Designing a minibinder against flightless-1 homolog

The target is a segment of protein flightless-1 homolog, from Eumetazoa.

Target sequence: MAATGVLPFIRGVDLSGNDFKGGYFPEHVKSMSSLRWLKLNRTGLCYLPEEVAALQKLEHLSVSHNSLTTLHGELSSLPNLRAVVARANNLKNSGVPDDIFQLDDLSVLDLSFNQLTEIPRDLGELQNIAGLNLSHN

The site is a strand running through target Gly12, Val13 and Asp14, with neighboring loops and a short helix bearing Leu7 and Phe9. A 75-residue minibinder starts out docked there.

Starting binder: MKEKYKVLGLDVEDGKLKVELETEDGDKVIVDIHDVEKDGSFESKVKSKEPLPLEKIFNEDFYEFLRSLVKEKLQ

Modelled complex:
Amino acid sequence: MAATGVLPFIRGVDLSGNDFKGGYFPEHVKSMSSLRWLKLNRTGLCYLPEEVAALQKLEHLSVSHNSLTTLHGELSSLPNLRAVVARANNLKNSGVPDDIFQLDDLSVLDLSFNQLTEIPRDLGELQNIAGLNLSHN
Amino acid sequence: MKEKYKVLGLDVEDGKLKVELETEDGDKVIVDIHDVEKDGSFESKVKSKEPLPLEKIFNEDFYEFLRSLVKEKLQ
Repeated sequence: MAATGVLPFIRGVDLSGNDFKGGYFPEHVKSMSSLRWLKLNRTGLCYLPEEVAALQKLEHLSVSHNSLTTLHGELSSLPNLRAVVARANNLKNSGVPDDIFQLDDLSVLDLSFNQLTEIPRDLGELQNIAGLNLSHN
Repeated sequence: MKEKYKVLGLDVEDGKLKVELETEDGDKVIVDIHDVEKDGSFESKVKSKEPLPLEKIFNEDFYEFLRSLVKEKLQ
């Protein structure tokens, strides 16, 4: 079955600053199979939808200034993920799953302005980290 | 044929497209389209002026309309 339509041709989407009614994430995102970056800053999100794991080419995920309590999903299944920016959310220690630390190519991790009370134990497993921000926790 | 989106304003600069659209329901949306490649692929920023369900702009018809504008104005 061949891919059709326009969605596989979209390489980047910034929906930041939109106040989305209902706060849910549409399932159509999984059809954007060529997406390299996704920005959902200030969109009223309460959760990171599992459909993000379908974005196998994703390199940059920015979800700052939302109400996330956890970085859910199979983020470790994203082989090209290099940056996760989740500044100013409601993340607690349990909201930063060990999956994050399996991302060998992760070079930017910003969890500033959250509710972390300790440095994640597996942080040392990130071999290529170049930008780490845990301030204001 | 009835169009789902009406162009209220359009600007082309340096291979980028900035467009203001109105949906069938009257929602006004500003779109920046950039990094357009020869195969017609692109990156986009979308901002609605009023809160709206994400499905109104995060769907195939919306992006097909955007791709048609890219093709017309930038290719």

Structures and binding effects here are all computed estimates, and none has been measured. Each candidate adds mutations to the incumbent, the best design so far. Residues belong to the binder unless marked as the target's.

1. With aspartate in place of Ser41 and leucine in place of Glu60, the complex is predicted to lose much affinity. Loop residue Ser41 normally hydrogen-bonds to target Arg11, while Glu60 only grazes the target. No reliable pose emerges, so the cause stays open.

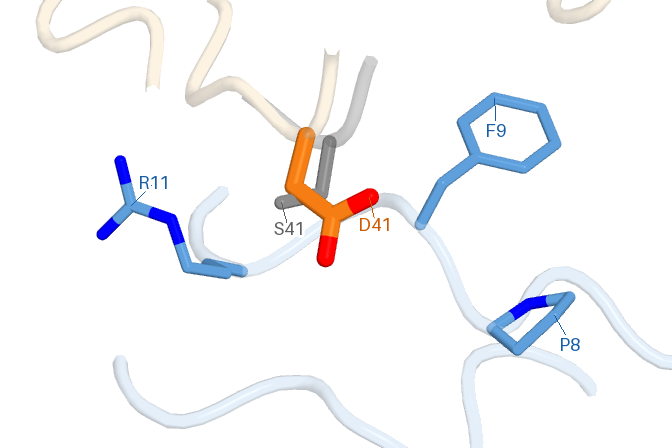
Aspartate in place of Ser41 near target Phe9 and Arg11, with the old side chain gray, the new orange and target residues blue. These views use one predicted model apiece and draw its polar contacts as dashes; only those that persist from model to model count as bonds in the text.

2. Evaluating alanine in place of Ser44, asparagine in place of Phe58 and lysine in place of Glu64 predicts better binding. Ala44 keeps the strand's backbone bonds to target Gly12 and Asp14. In the loop, Asn58 gives up phenylalanine's contacts with target Val13, Val29 and Met32, but meets target Leu15 and bonds through its backbone to target His28. Helical Lys64 loosens its contact with target Val6. Credit cannot be divided, and all three enter the incumbent.

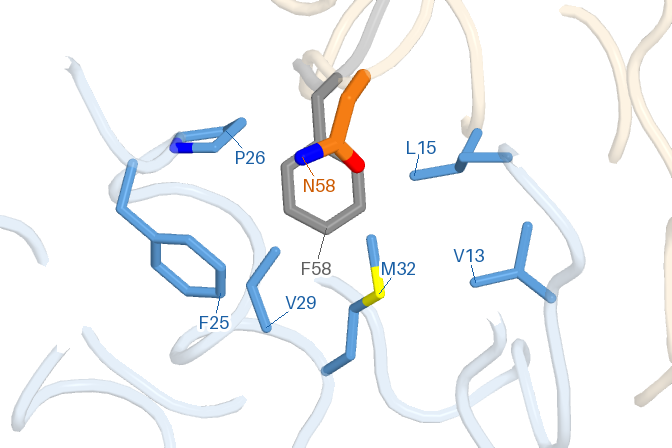
Asparagine in place of Phe58 among target Val13, Leu15, Pro26 and Met32.

3. Relative to the incumbent, glutamine in place of Asp35 and histidine in place of Pro51 leave the modelled association about the same. Neutral Gln35 loses the salt bridge to target Arg11 but keeps a backbone bond, suggesting that this charge is dispensable. Position 51 remains peripheral. Neither mutation is kept.

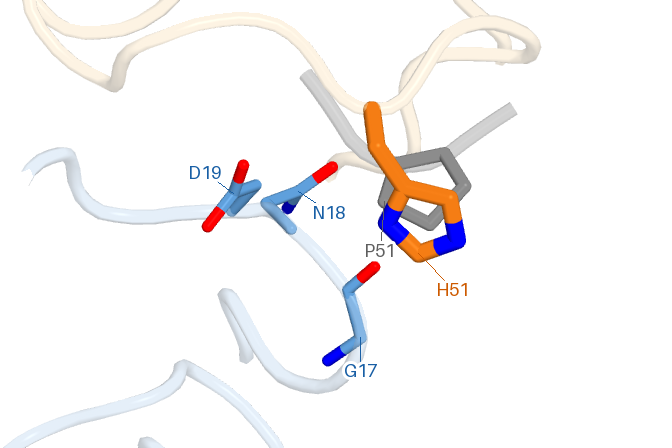
Histidine in place of Pro51 near target Gly17 and Asp19.

4. Predicted affinity with valine in place of Asn59 and glutamine in place of Arg67 goes down. Val59 gains packing against target His28 and Met32, and Gln67 still meets target Phe9. However, binder Ser48 and Leu54 lose hydrogen bonds to target Asn18 and Asp19, which may outweigh the gain.

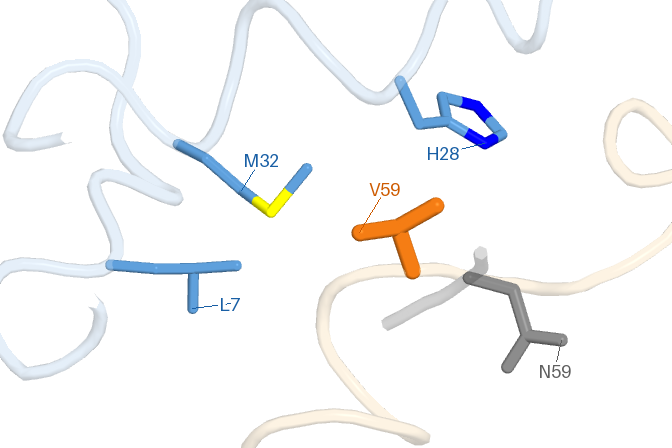
Valine in place of Asn59 beside target His28 and Met32.

5. In the computational screen, tryptophan in place of Tyr63 and proline in place of Arg67 are predicted to weaken binding. Trp63 stays on the target's hydrophobic patch, trading Phe9 for Leu15. Pro67 still touches target Phe9, but proline lacks a backbone hydrogen-bond donor and may distort the helix.

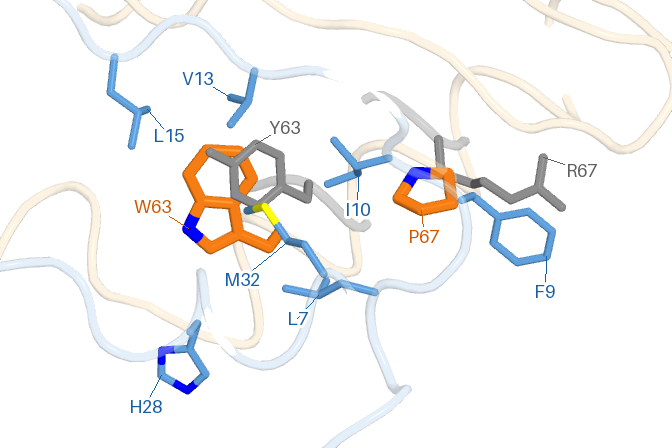
Tryptophan in place of Tyr63 and proline in place of Arg67, near target Leu7, Phe9 and Ile10.

6. The expected effect of methionine in place of Leu52 and glutamate in place of Arg67 is weaker binding. Leu52's backbone bonds to target Asn18 and Asp19 disappear, as does Leu54's to Asp19, so the loop probably shifts. Glu67 retains contact with target Phe9, though a carboxylate is generally a poor partner for an aromatic face.

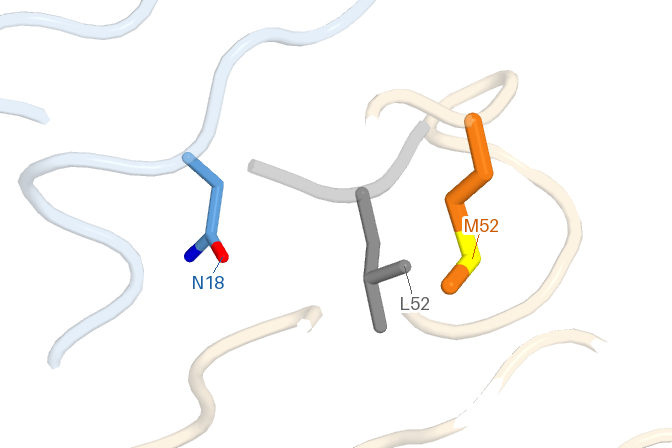
Methionine in place of Leu52 near target Asn18.

7. For the complex, lysine in place of Ala44 is predicted to be strongly affinity-reducing, and no dependable pose is found. Ala44 sits where the binder's strand pairs with target Gly12 and Asp14. A long, charged side chain probably cannot be accommodated there.

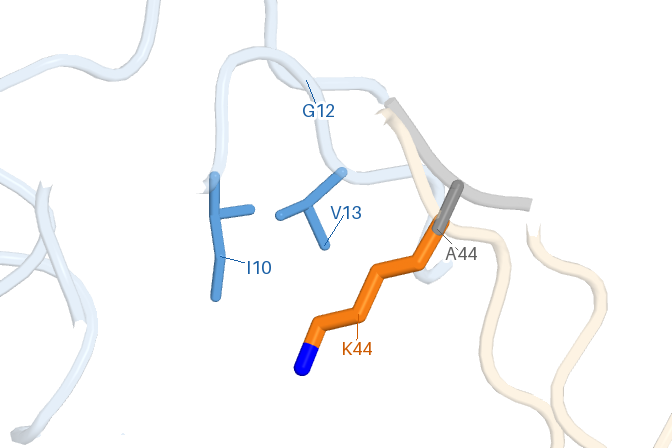
Lysine in place of Ala44 near target Ile10, Gly12 and Val13.

8. Evaluating phenylalanine in place of Arg67 predicts neither help nor harm. The ring keeps contact with target Phe9 and adds target Val6, a sensible hydrophobic match. Binder Phe42 and Tyr63 lose that same Phe9, perhaps cancelling the benefit. The incumbent stands.

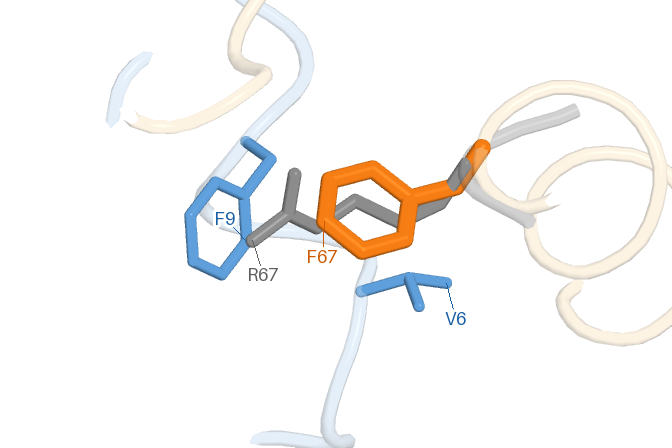
Phenylalanine in place of Arg67 beside target Val6 and Phe9.

9. Relative to the incumbent, aspartate in place of Glu50 and phenylalanine in place of Tyr63 weaken the modelled association. The shorter Asp50 loses a marginal contact with target Asn18. Phe63, lacking the hydroxyl, covers much the same patch, swapping target Phe9 for Val6. These modest changes do not clearly explain the drop.

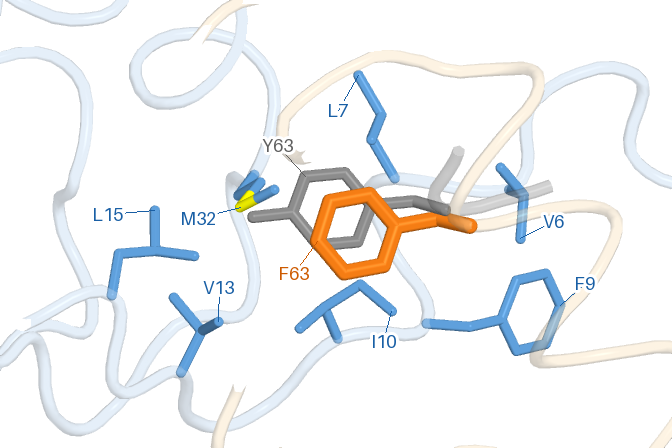
Phenylalanine in place of Tyr63 among target Val6, Leu7, Ile10 and Met32.

10. Predicted affinity with isoleucine in place of Phe42 and proline in place of Glu43 falls steeply, leaving no trustworthy pose. Phe42 normally pairs its backbone with target Phe9 and Arg11, while Glu43 forms a salt bridge to that arginine and a hydrogen bond to target Trp37. Proline removes the carboxylate and suits strands poorly, a plausible but unisolated cause.

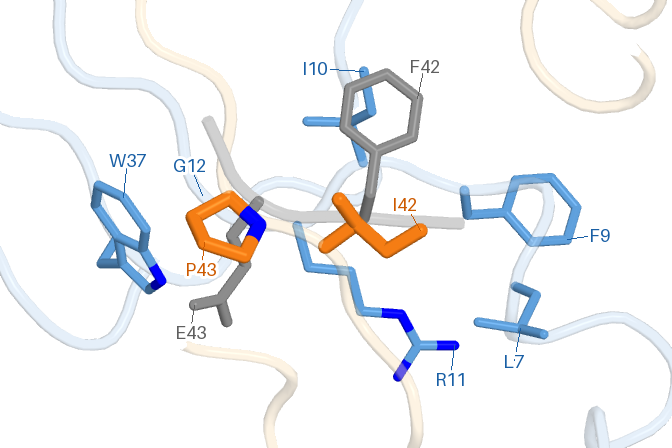
Isoleucine in place of Phe42 and proline in place of Glu43, near target Ile10, Arg11 and Trp37.

11. In the screen, alanine in place of Leu54 is predicted to strengthen binding. Ala54 keeps the backbone bond to target Asp19 and contact with target Phe20, trading target Asn18 for Tyr24. Binder Asn58 now reaches the same Phe20 and bonds to Tyr24's backbone, giving up target His28. The smaller side chain may let the loop settle more snugly. This becomes the incumbent.

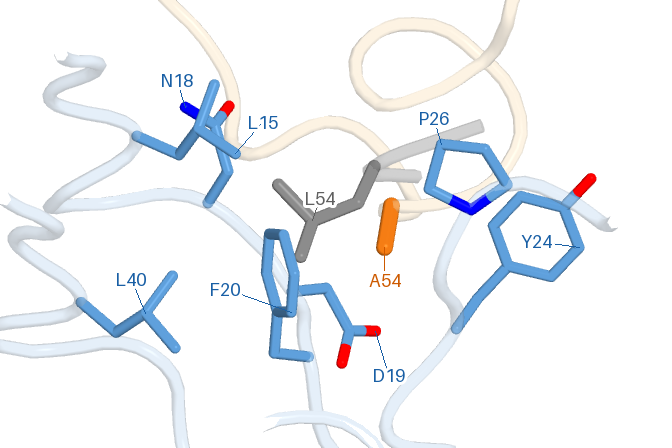
Alanine in place of Leu54 near target Asp19, Phe20 and Tyr24.

12. The expected effect of tyrosine in place of Glu3 and phenylalanine in place of Arg67 is stronger binding. Position 3 has no lasting target contact before or after, and Phe67 meets target Val6 and Phe9 as arginine does. Since Phe67 alone is neutral in candidate 8, Tyr3 or the Ala54 background may matter, but the contacts cannot say. Both mutations carry forward.

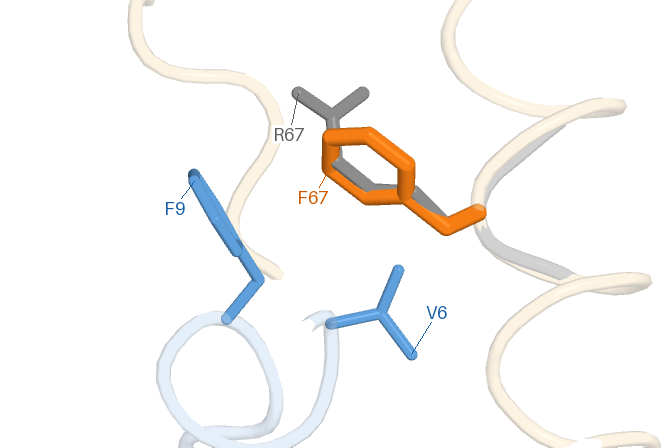
Phenylalanine in place of Arg67 against target Val6 and Phe9.

13. For the complex, asparagine in place of Asp39 is predicted to be affinity-neutral. The uncharged loop residue rests against target Phe9, which aspartate only brushes. That appears to add little, and the mutation is dropped.

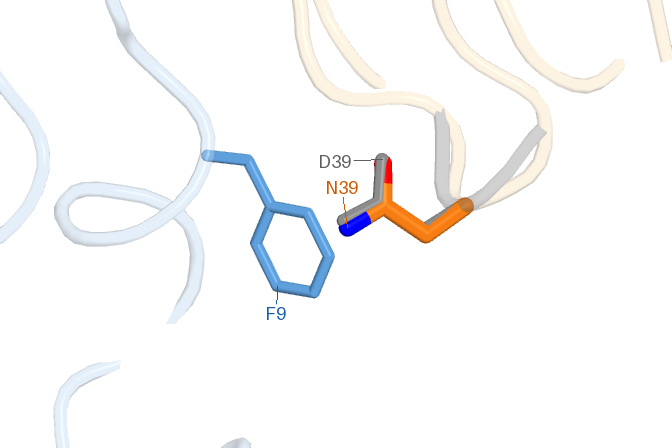
Asparagine in place of Asp39 beside target Phe9.

14. Evaluating isoleucine in place of Glu37, glutamate in place of Ser48 and glutamine in place of Glu55 predicts much poorer binding. The original loop residues touch target Arg11, Asn18 and Tyr24, respectively, Ser48 through a hydrogen bond. Without a credible pose, the loss cannot be traced.

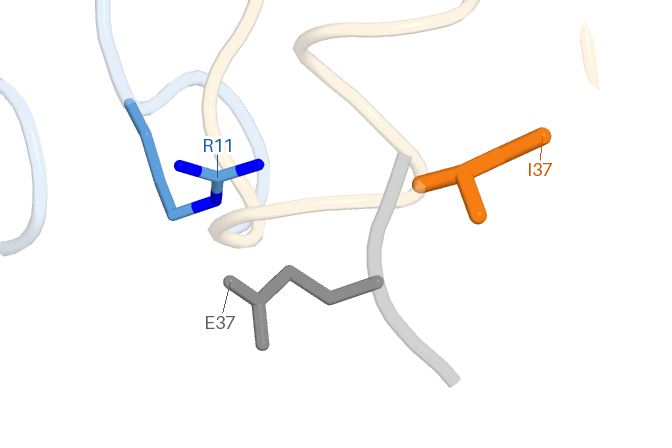
Isoleucine in place of Glu37 near target Arg11, with the variant overlaid on the incumbent's pose.

15. Relative to the incumbent, phenylalanine in place of Gly40, valine in place of Pro53 and histidine in place of Lys64 greatly weaken the modelled association. Positions 40 and 53 lose faint contacts with target Phe9 and Asp19, while His64 retains target Val6. Bonding around target Asn18 rearranges, perhaps because glycine and proline help shape the binder's loops.

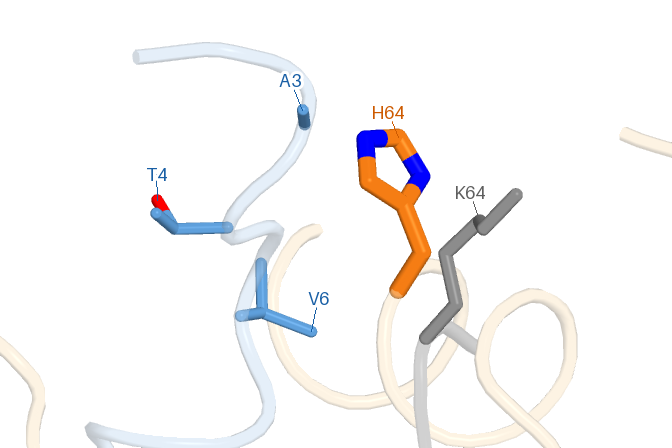
Histidine in place of Lys64 near target Ala3, Thr4 and Val6.

16. Predicted affinity with alanine in place of Phe42, leucine in place of Ala44 and phenylalanine in place of Tyr63 drops sharply. Strand pairing survives, but contact with target Ile10 passes from position 42 to Leu44. Phe63 keeps tyrosine's partners. Losing the ring at 42 or crowding 44 could be responsible.

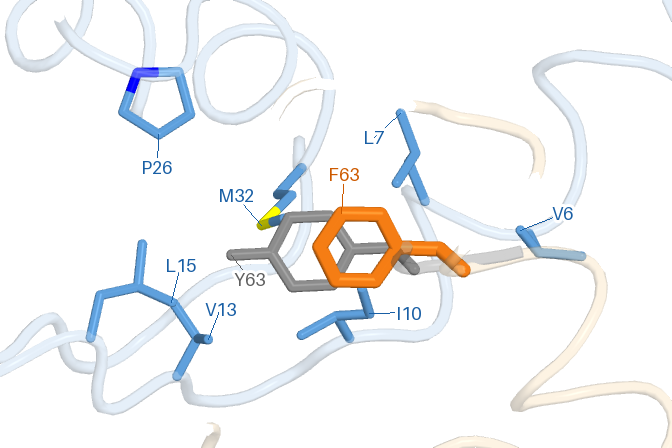
Phenylalanine in place of Tyr63 beside target Leu7, Ile10 and Met32.

17. In the screen, isoleucine in place of His34 and isoleucine in place of Leu52 are predicted to leave binding about unchanged. Strand position 34 hardly reaches the target either way. Ile52 preserves the backbone bonds to target Asn18 and Asp19 that are lost in candidate 6. The incumbent stays.

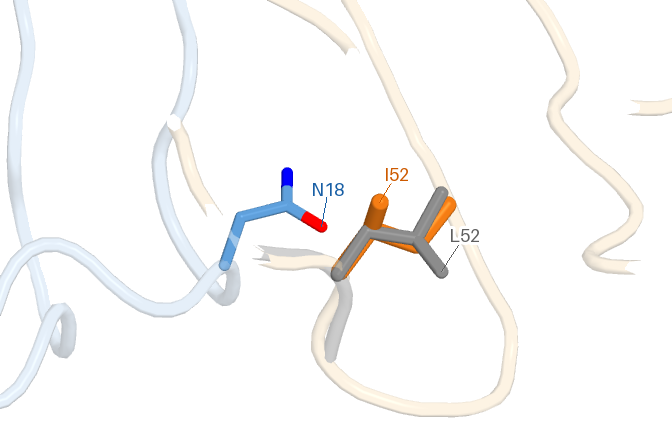
Isoleucine in place of Leu52 beside target Asn18.

18. The expected effect of methionine in place of Ala44, serine in place of Ile57 and tryptophan in place of Phe67 is far weaker binding. Met44 adds contacts with target Ile10 and Val13, loop residue Ser57 loses target Asn18, and Trp67 keeps phenylalanine's partners. Bulk at 44 is again suspect, though not isolated here.

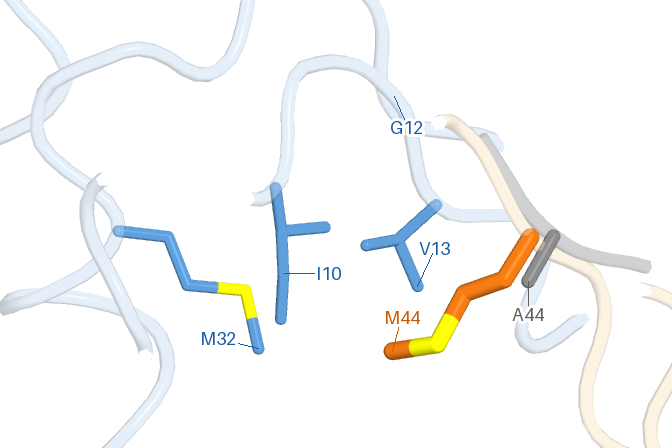
Methionine in place of Ala44 near target Ile10, Gly12 and Val13.

The best design is candidate 12, which has a confidently modelled interface and is predicted to bind far better than the start. It carries Tyr3, Ala44, Ala54, Asn58, Lys64 and Phe67.

Final binder: MKYKYKVLGLDVEDGKLKVELETEDGDKVIVDIHDVEKDGSFEAKVKSKEPLPAEKINNEDFYKFLFSLVKEKLQ

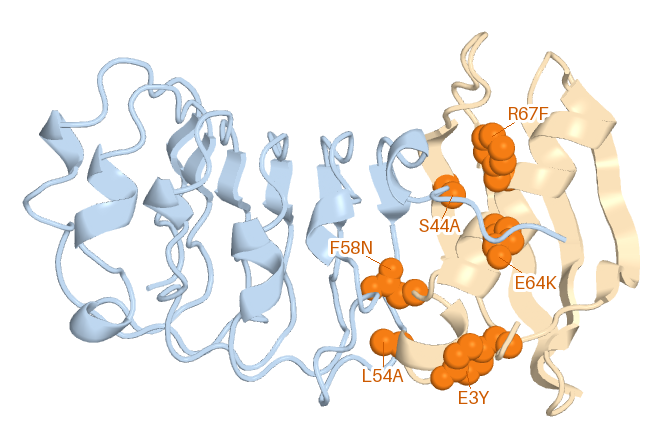
The final complex, with the target pale blue, the binder pale orange and side chains that differ from the start as orange spheres.

The predictions favor a binder strand whose positions 42, 44 and 46 pair with the target backbone from Phe9 to Asp14. Keep an aromatic at 42 against target Ile10, glutamate at 43 for target Arg11 and Trp37, and a small residue at 44. Ser41 and Ser48 supply hydrogen bonds to target Arg11 and Asn18.

In the following loop, the predictions favor leucine or isoleucine at 52 and alanine at 54, both bonding to target Asp19's backbone, with Asn58 reaching target Tyr24. On the helix, Tyr63 and Phe67 cover the target's hydrophobic Val6, Leu7, Phe9, Ile10 and Met32.

The clearest thing to avoid is a long side chain at 44. Proline in the strand or helix, glutamine or glutamate at 67, and replacing Tyr63 also accompany predicted losses, though only alongside other mutations.